Scientist: How does a nanobody grip a site that puts greasy, aromatic side chains beside a helix bearing both acidic and basic groups? The target is a nuclear transport factor 2 family protein from Actinomycetota.

Target sequence: MTQTTTPIVRPDPAGRRSAGRELLETLAARDFDRVLDCLETDATMRALLPSGPAEFHGAIQIVENLRTWFGCAHEFEVLNGTFDEVGGRPHVTWRFRLHPTPWGDDAWHVIEQQAYLHDGERIASIDLLCSGFQPDGLS

Starting nanobody: QVQLQESGGGLVQAGGSLRLSCAASGSSFPFPLMGWYRQAPGKQREFVAISVDDRTYYAGSVKGRFTISRDNAKNTVYLQMNSLEPEDTAVYYCNVARGFSYYWGQGTQVTVSA

The predicted pose of the binder on its target:
């Protein structure tokens, strides 16, 4: 497992379309209109969140929740992002540092999420693991 | 703690209208995300309409016929459903969210007869 302090752009020289790589890139840019374009209209997400399991139905619900998690931050840094495969499933990770949190805590927080995908041309489903927002002790 | 009270469902003939309401209690802090979803028997829950701050979104199947609105002072979200079709028959669920906290209503039945 490799950790870096800068965003990594990893081109796909095989020419394979990768909705998962597009998701990573557009989410890291907080370009939520393009995040929406990565998802099938009826995509689903099952997430393990700090508050417990949650289900999201449809691309709009998925994207608007991502927007509420990351879109309100005044300062936003991409610490890491990876795209690979685990057991034949596309697997995407991202780690962000931001403030304030969605509930208004102004201290810097770090959050990592890992997404396991089913996709064709677009993403049909996401299984998401979420660290929650963890205070960054260097504030 | 947070409780959602849905109302306004019922039986209506095709072409008719219904107005759903969902009031959230137990929180003094407004929910930035409020929405309506529906589930027909044997089908997955699907998005109908979402209000996020000053933005609104609709499923293609209801756009132009349904209108979501909210009253933040009452912590309440509404769904005005016009030109109802039998395909709109479903249990309609209210959803509100803030951060990682998500709350669902118990659902209200809407039945549209031919």
């Amino acid at each position: 497992m490799t950790q870096t302090t800068t965003p990594i752009v990893r081109p796909d020289p095989a020419g394979r379309r990768s909705a998962g790589r597009e998701l990573l890139e557009t989410l890291a840019a907080r370009d939520f209109d393009r995040v929406l374009d990565c998802l099938e209209t009826d995509a689903t997400m099952r997430a393990l969140l700090p508050s417990g399991p949650a289900e999201f139905h449809g691309a709009i619900q998925i994207v608007e929740n991502l927007r509420t998690w990351f879109g309100c931050a005044h300062e936003f840094e991409v610490l890491n992002g990876t795209f690979d495969e685990v057991g034949g499933r596309p697997h995407v990770t991202w780690r962000f540092r931001l403030h304030p949190t969605p509930w208004g805590d102004d201290a810097w927080h770090v959050i990592e999420q890992q997404a396991y995908l089913h996709d064709g041309e677009r993403i049909a489903s996401i299984d998401l693991l979420c660290s929650g927002f963890q205070p960054d002790g260097l504030s | 703690q947070v409780q959602l009270q849905e109302s306004g469902g019922g039986l209506v003939q095709a072409g008719g209208s219904l107005r759903l309401s969902c009031a959230a209690s137990g929180s003094s802090f407004p929910f930035p995300l409020m929405g309506w979803y529906r589930q027909a028997p044997g089908k997955q829950r699907e998005f109908v309409a979402i209000s996020v701050d000053d933005r609104t979104y609709y499923a293609g199947s209801v756009k132009g016929r349904f209108t979501i609105s909210r009253d933040n002072a009452k912590n309440t979200v509404y769904l005005q459903m016009n030109s109802l079709e039998p395909e709109d028959t479903a249990v309609y669920y209210c959803n509100v969210a803030r951060g990682f906290s998500y709350y669902w209503g118990q659902g209200t039945q809407v039945t549209v007869s031919a």

Colleague: It has to bury carbon while finding partners for polar groups. All structures and outcomes here are computed predictions, not measurements. Numbering runs sequentially along each chain, without an antibody scheme, and each mutant is compared with the template, the best design so far.

Scientist: What do Tyr57→Lys, Phe100→Ala and Ser101→Val do to the starting nanobody?

Colleague: They are expected to hurt, and no reliable binding geometry emerges. In the template, CDR3's Phe100 fills a hydrophobic pocket that includes the target's Leu49, Trp69, Ile111 and Phe133, while CDR2's Tyr57 hydrogen-bonds to target Glu64. Losing either ring could matter; Ser101 only grazes the target.

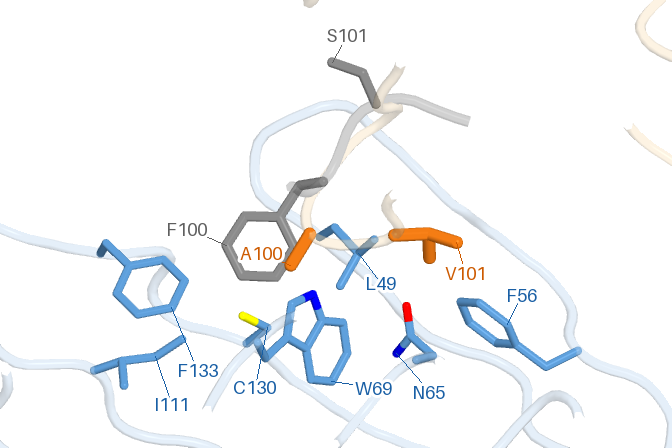
Phe100→Ala and Ser101→Val with target Leu49, Trp69 and Phe133; close-ups show old side chains gray, new ones orange and target residues blue. These views use one predicted model apiece and draw its polar contacts as dashes; the text follows the consensus of the predictions, so the two can differ.

Scientist: And Val52→Lys with Phe100→Leu?

Colleague: That pair should also hurt, leaving the placement uncertain. Leucine may fill the pocket less well than a ring, or lysine may be too long for Val52's spot against target Glu64.

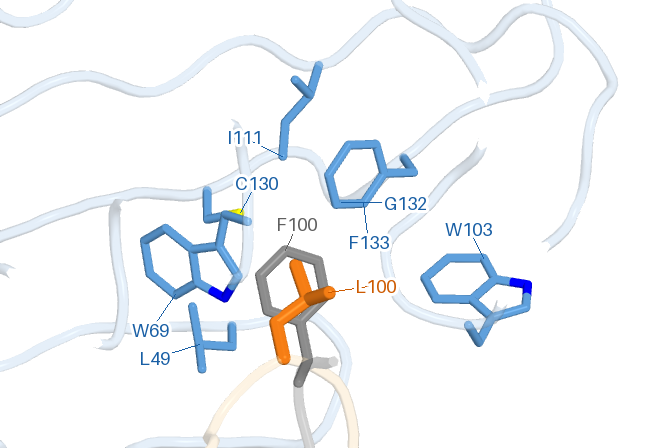
Phe100→Leu with target Leu49, Trp69 and Phe133.

Scientist: What about Gly99→Leu and Tyr102→Asp, both in CDR3?

Colleague: The prediction is that they hurt, again without a dependable complex. Gly99's backbone hydrogen-bonds to target Trp69, and a side chain might crowd it. Aspartate also puts charge where Tyr102 touches the target's Leu49 and Phe56.

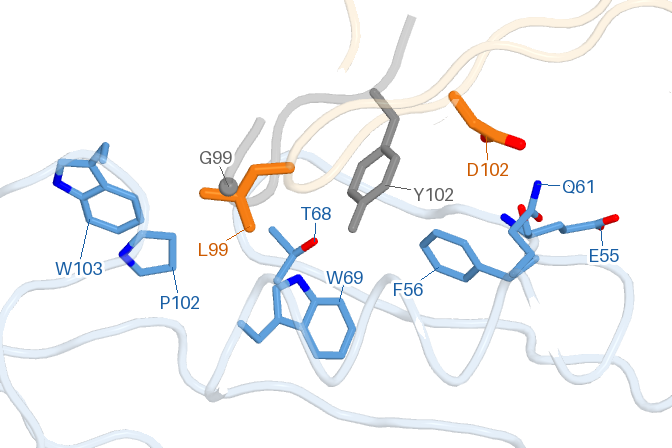
Tyr102→Asp and Gly99→Leu with target Phe56, Gln61 and Trp69.

Scientist: Phe100→Thr together with Tyr102→Trp?

Colleague: Expected to hurt, with no trustworthy docking. Threonine is probably small for the pocket, and tryptophan may not reproduce Tyr102's hydrogen bonds to the target's Asn65 and Trp69.

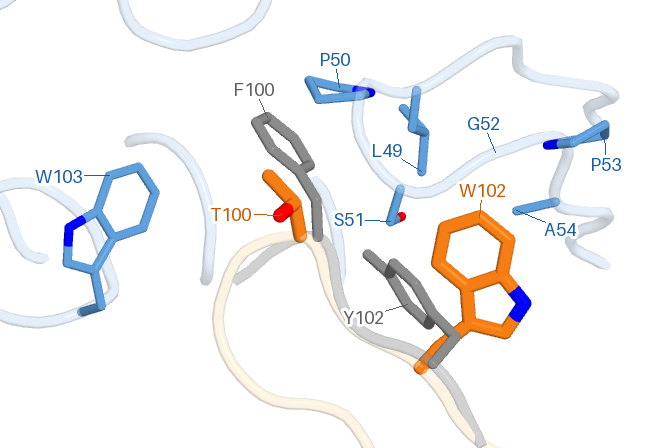
Phe100→Thr and Tyr102→Trp, overlaid on the template's pose, with target Leu49, Pro50 and Ser51.

Scientist: How do Ile50→Leu and Phe100→Tyr fare?

Colleague: They are expected to help greatly, and this mutant becomes the template. In CDR2, Ile50 only brushes target Ile60, whereas Leu50 rests against target Glu64. Tyr100 trades the target's Trp69 and Ile111 for Trp103 and hydrogen-bonds to the backbone of target Phe133. Binder Arg55 also gains a salt bridge to Glu64, though binder Tyr102 loses some contacts. Neither replacement can take sole credit.

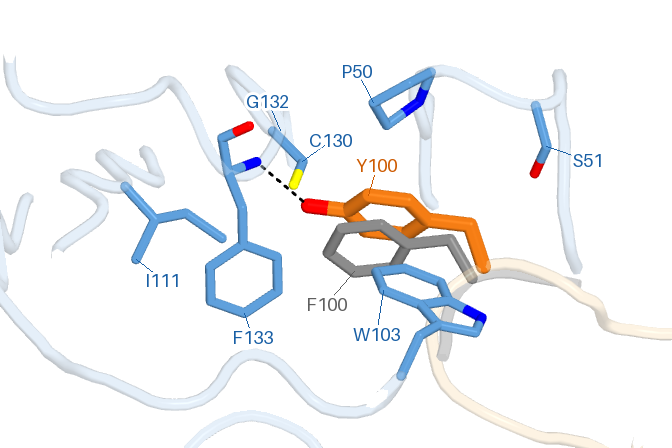
Phe100→Tyr with target Trp103, Ile111 and Phe133.

Scientist: What happens with Arg55→Thr and Arg98→Val?

Colleague: They are predicted to hurt badly. Thr55 loses the salt bridge and has no lasting contact. Val98 still touches target Trp103 but lacks Arg98's hydrogen bonds to it and to the backbone of target Pro102. Either loss could be responsible.

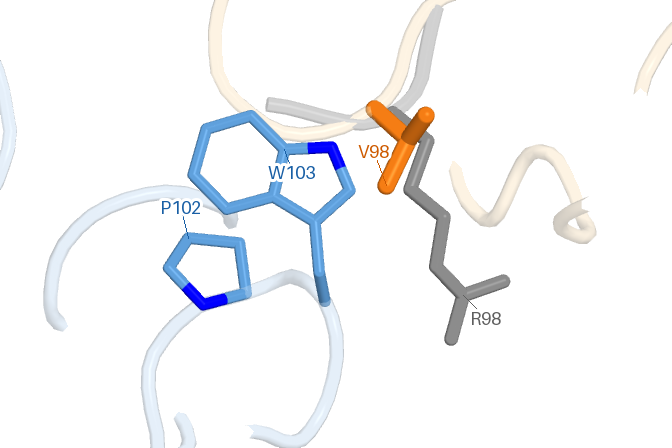
Arg98→Val with target Pro102 and Trp103.

Scientist: And Tyr57→Ser with Tyr102→Leu?

Colleague: Expect these to hurt a great deal. Serine gives up Tyr57's packing against the target's Ile60 and Glu64, along with its hydrogen bond. Leu102 still touches target Phe56 but cannot make the tyrosine's hydrogen bonds, now to target Gln61 and the Glu55 backbone.

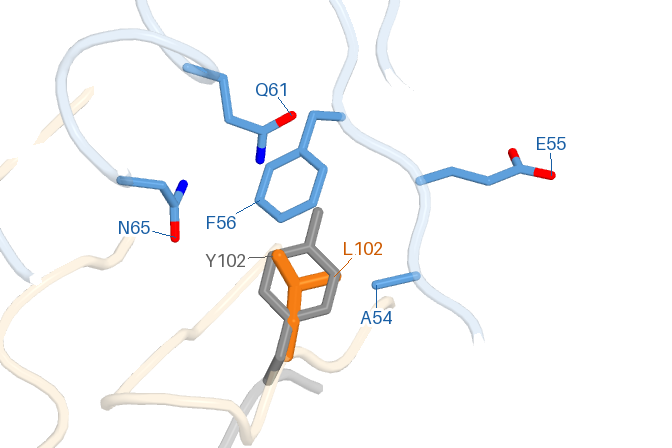
Tyr102→Leu with target Glu55, Phe56 and Gln61.

Scientist: What of Val52→Ala and Tyr102→Ser?

Colleague: These are expected to help, giving a new template. Ala52 still touches target Glu64, Ser102 makes no persistent contact, and binder Gly99 regains its bond to target Trp69. More is lost than gained, so the contacts don't explain the result. Still, Tyr102 looks dispensable, which casts suspicion on Ser57 in the previous mutant.

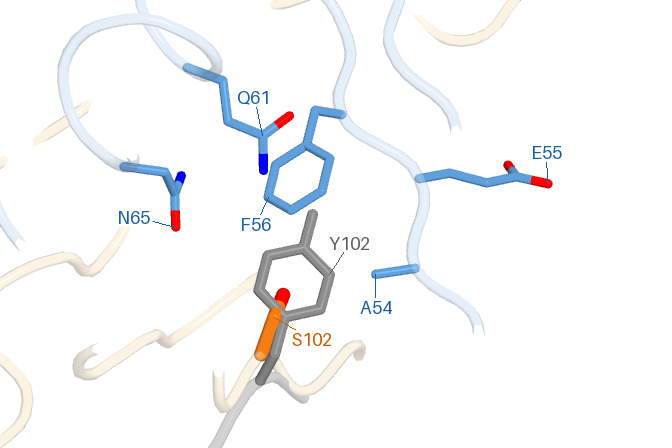
Tyr102→Ser with target Glu55, Phe56 and Gln61.

Scientist: Arg55→Tyr, Tyr57→Lys and Tyr100→Asn at once?

Colleague: That combination should hurt severely, and no convincing complex forms in the prediction. It removes both the arginine and the tyrosine that bond to target Glu64, and offers the greasy pocket a small polar amide.

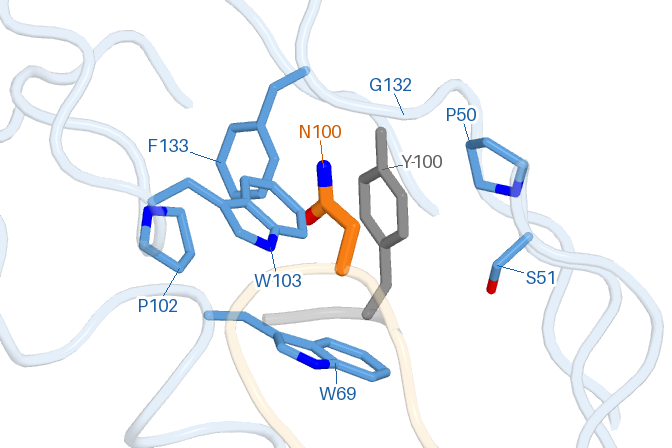
Tyr100→Asn, overlaid on the template's pose, with target Trp69, Trp103 and Phe133.

Scientist: How about Tyr100→Phe, Ser101→Asp and Ser102→Leu?

Colleague: Together they are expected to help, and all are carried forward. Phe100 reaches the target's Ile111 and Cys130 while keeping Trp69 and Trp103. Asp101 hydrogen-bonds to target Trp103, which serine only skims, and Leu102 adds hydrophobic contact with target Phe56. Since the gain comes without Tyr100's hydroxyl, that group seems unnecessary.

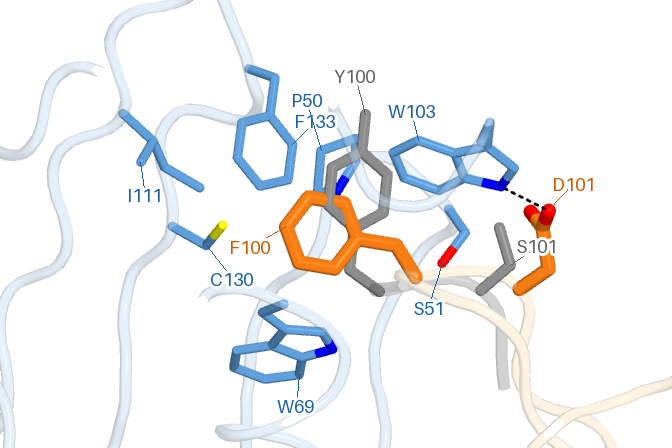
Tyr100→Phe and Ser101→Asp with target Trp103, Ile111 and Cys130.

Scientist: And Arg55→Trp with Phe100→Ala?

Colleague: They are predicted to hurt sharply, and the binder's position becomes unclear. Tryptophan cannot form the salt bridge to target Glu64, and alanine would leave the pocket largely empty.

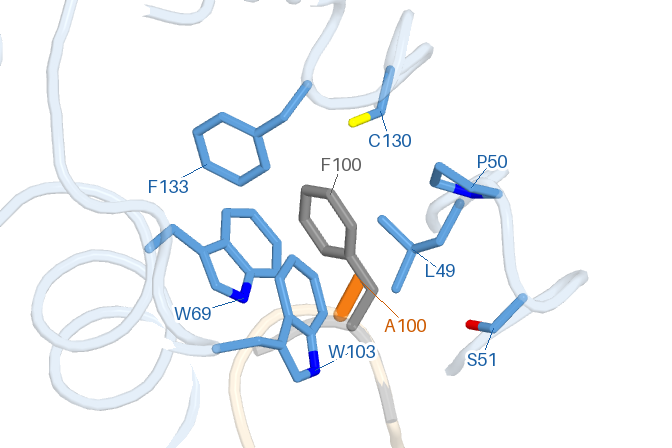
Phe100→Ala, overlaid on the template's pose, with target Leu49, Trp69 and Phe133.

Scientist: What do Tyr57→Phe and Arg98→Val bring?

Colleague: Little change is expected, so the template stays. Phe57 loses the hydrogen bond but still covers the target's Ile60 and Glu64, suggesting that the ring matters more than the hydroxyl. Val98 loosens contact with target Trp103, which binder Phe29 now touches. Valine being tolerated here points toward Thr55 as the earlier problem, although the template has changed since.

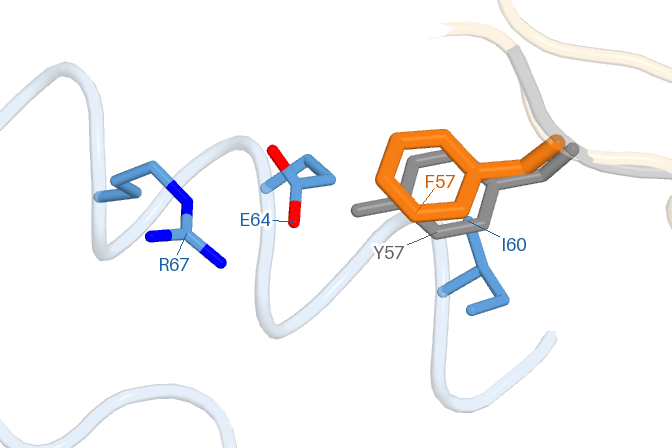
Tyr57→Phe with target Ile60, Glu64 and Arg67.

Scientist: And Leu50→Tyr alongside Tyr57→Phe?

Colleague: This pairing is expected to hurt. Tyr50 keeps leucine's contacts and also reaches the target's Gln61 and Asn65, but framework Tyr37 loses its hydrogen bond to Gln61. Phe57 packs as in the previous mutant, so the likelier cause is the bulkier Tyr50 disturbing a neighbour.

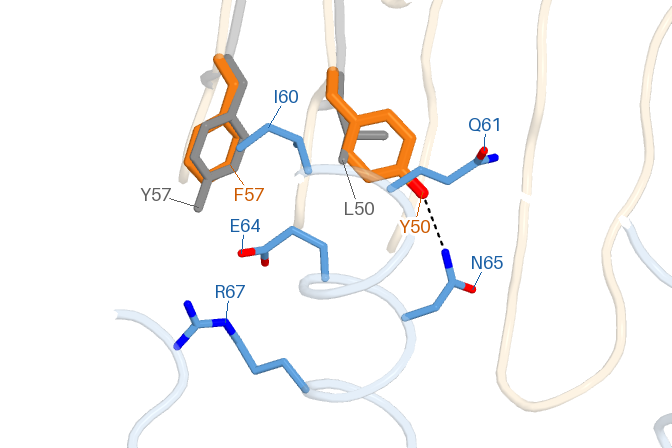
Leu50→Tyr and Tyr57→Phe with target Ile60, Gln61, Glu64 and Asn65.

Scientist: Leu33→Phe and Ala97→Gly?

Colleague: The prediction has them hurting considerably. CDR1's Leu33 lies across the target's Glu64, Asn65 and Thr68, and phenylalanine misses Thr68. Gly97 drops a faint contact with Asn65 and may loosen CDR3. These small contact changes don't fully explain so large an effect.

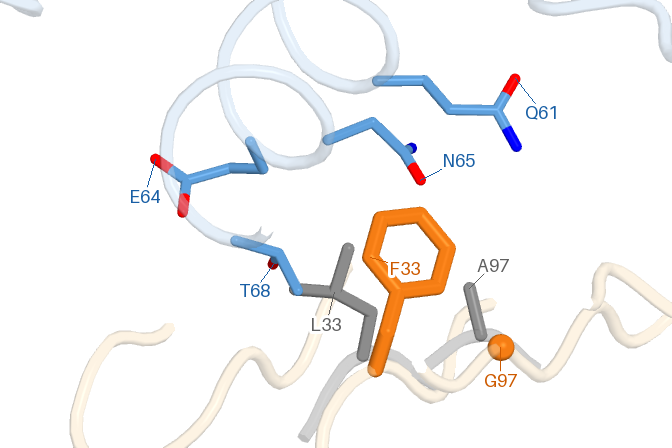
Leu33→Phe and Ala97→Gly with target Glu64, Asn65 and Thr68.

Scientist: What about Leu33→Gly, Tyr57→Trp and Asp101→Thr?

Colleague: They should hurt a lot, leaving no well-defined binding mode. Glycine removes Leu33's packing on the target helix, tryptophan may be too large at binder position 57, and threonine may not keep Asp101's bond to target Trp103. Their shares can't be separated.

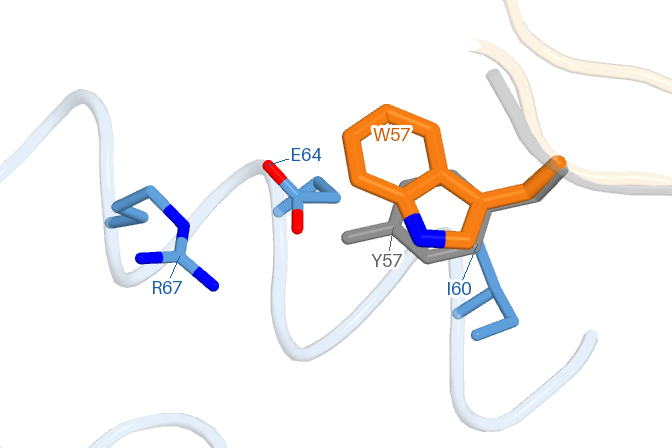
Tyr57→Trp, overlaid on the template's pose, with target Ile60, Glu64 and Arg67.

Scientist: And Leu33→Met with Asp101→Asn?

Colleague: Conservative as they are, they are expected to hurt. Met33 loses target Thr68, as phenylalanine does. Asn101 loses the bond to target Trp103 and just grazes Ser51, perhaps because a neutral amide accepts hydrogen bonds less strongly than a carboxylate.

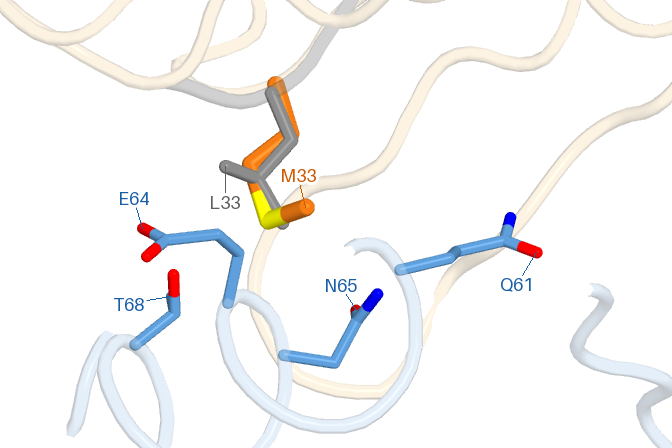
Leu33→Met with target Glu64, Asn65 and Thr68.

Scientist: Which design comes out best overall?

Colleague: The one carrying Ile50→Leu, Val52→Ala, Ser101→Asp and Tyr102→Leu, with Phe100 restored. It is predicted to bind far better than the start, with a confidently modelled interface.

Final nanobody: QVQLQESGGGLVQAGGSLRLSCAASGSSFPFPLMGWYRQAPGKQREFVALSADDRTYYAGSVKGRFTISRDNAKNTVYLQMNSLEPEDTAVYYCNVARGFDLYWGQGTQVTVSA

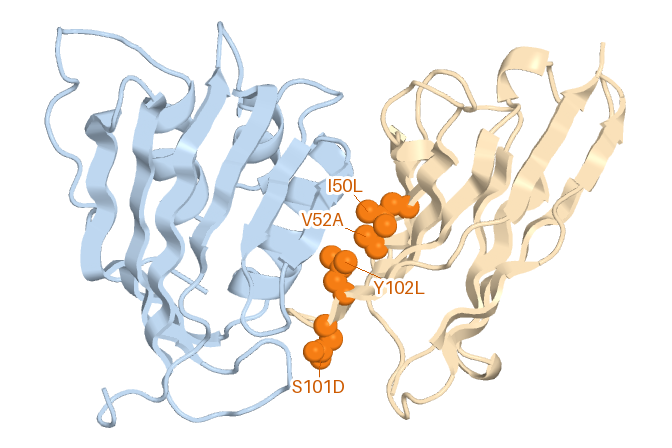
The whole final complex, with the target pale blue, the binder pale orange and side chains that differ from the start as orange spheres.

Scientist: So what does this target want from a binder?

Colleague: The predictions favor phenylalanine or tyrosine at binder position 100, filling the pocket around the target's Leu49, Trp69 and Phe133. Beside it, they favor Gly99 bonding to target Trp69, Asp101 bonding to target Trp103, and Leu102 against target Phe56, though position 102 also accepts serine.

Along the target helix, they favor medium-sized aliphatic Leu33 and Leu50, a small residue at binder position 52, Arg55 pairing with target Glu64, and tyrosine or phenylalanine at binder position 57. Framework Tyr37 holds target Gln61.

They argue against a non-aromatic residue in the pocket, losing Arg55's charge or the ring at 57, and bulky rings at 33 or 50. Because the replacements always come in groups, each of these preferences remains an inference.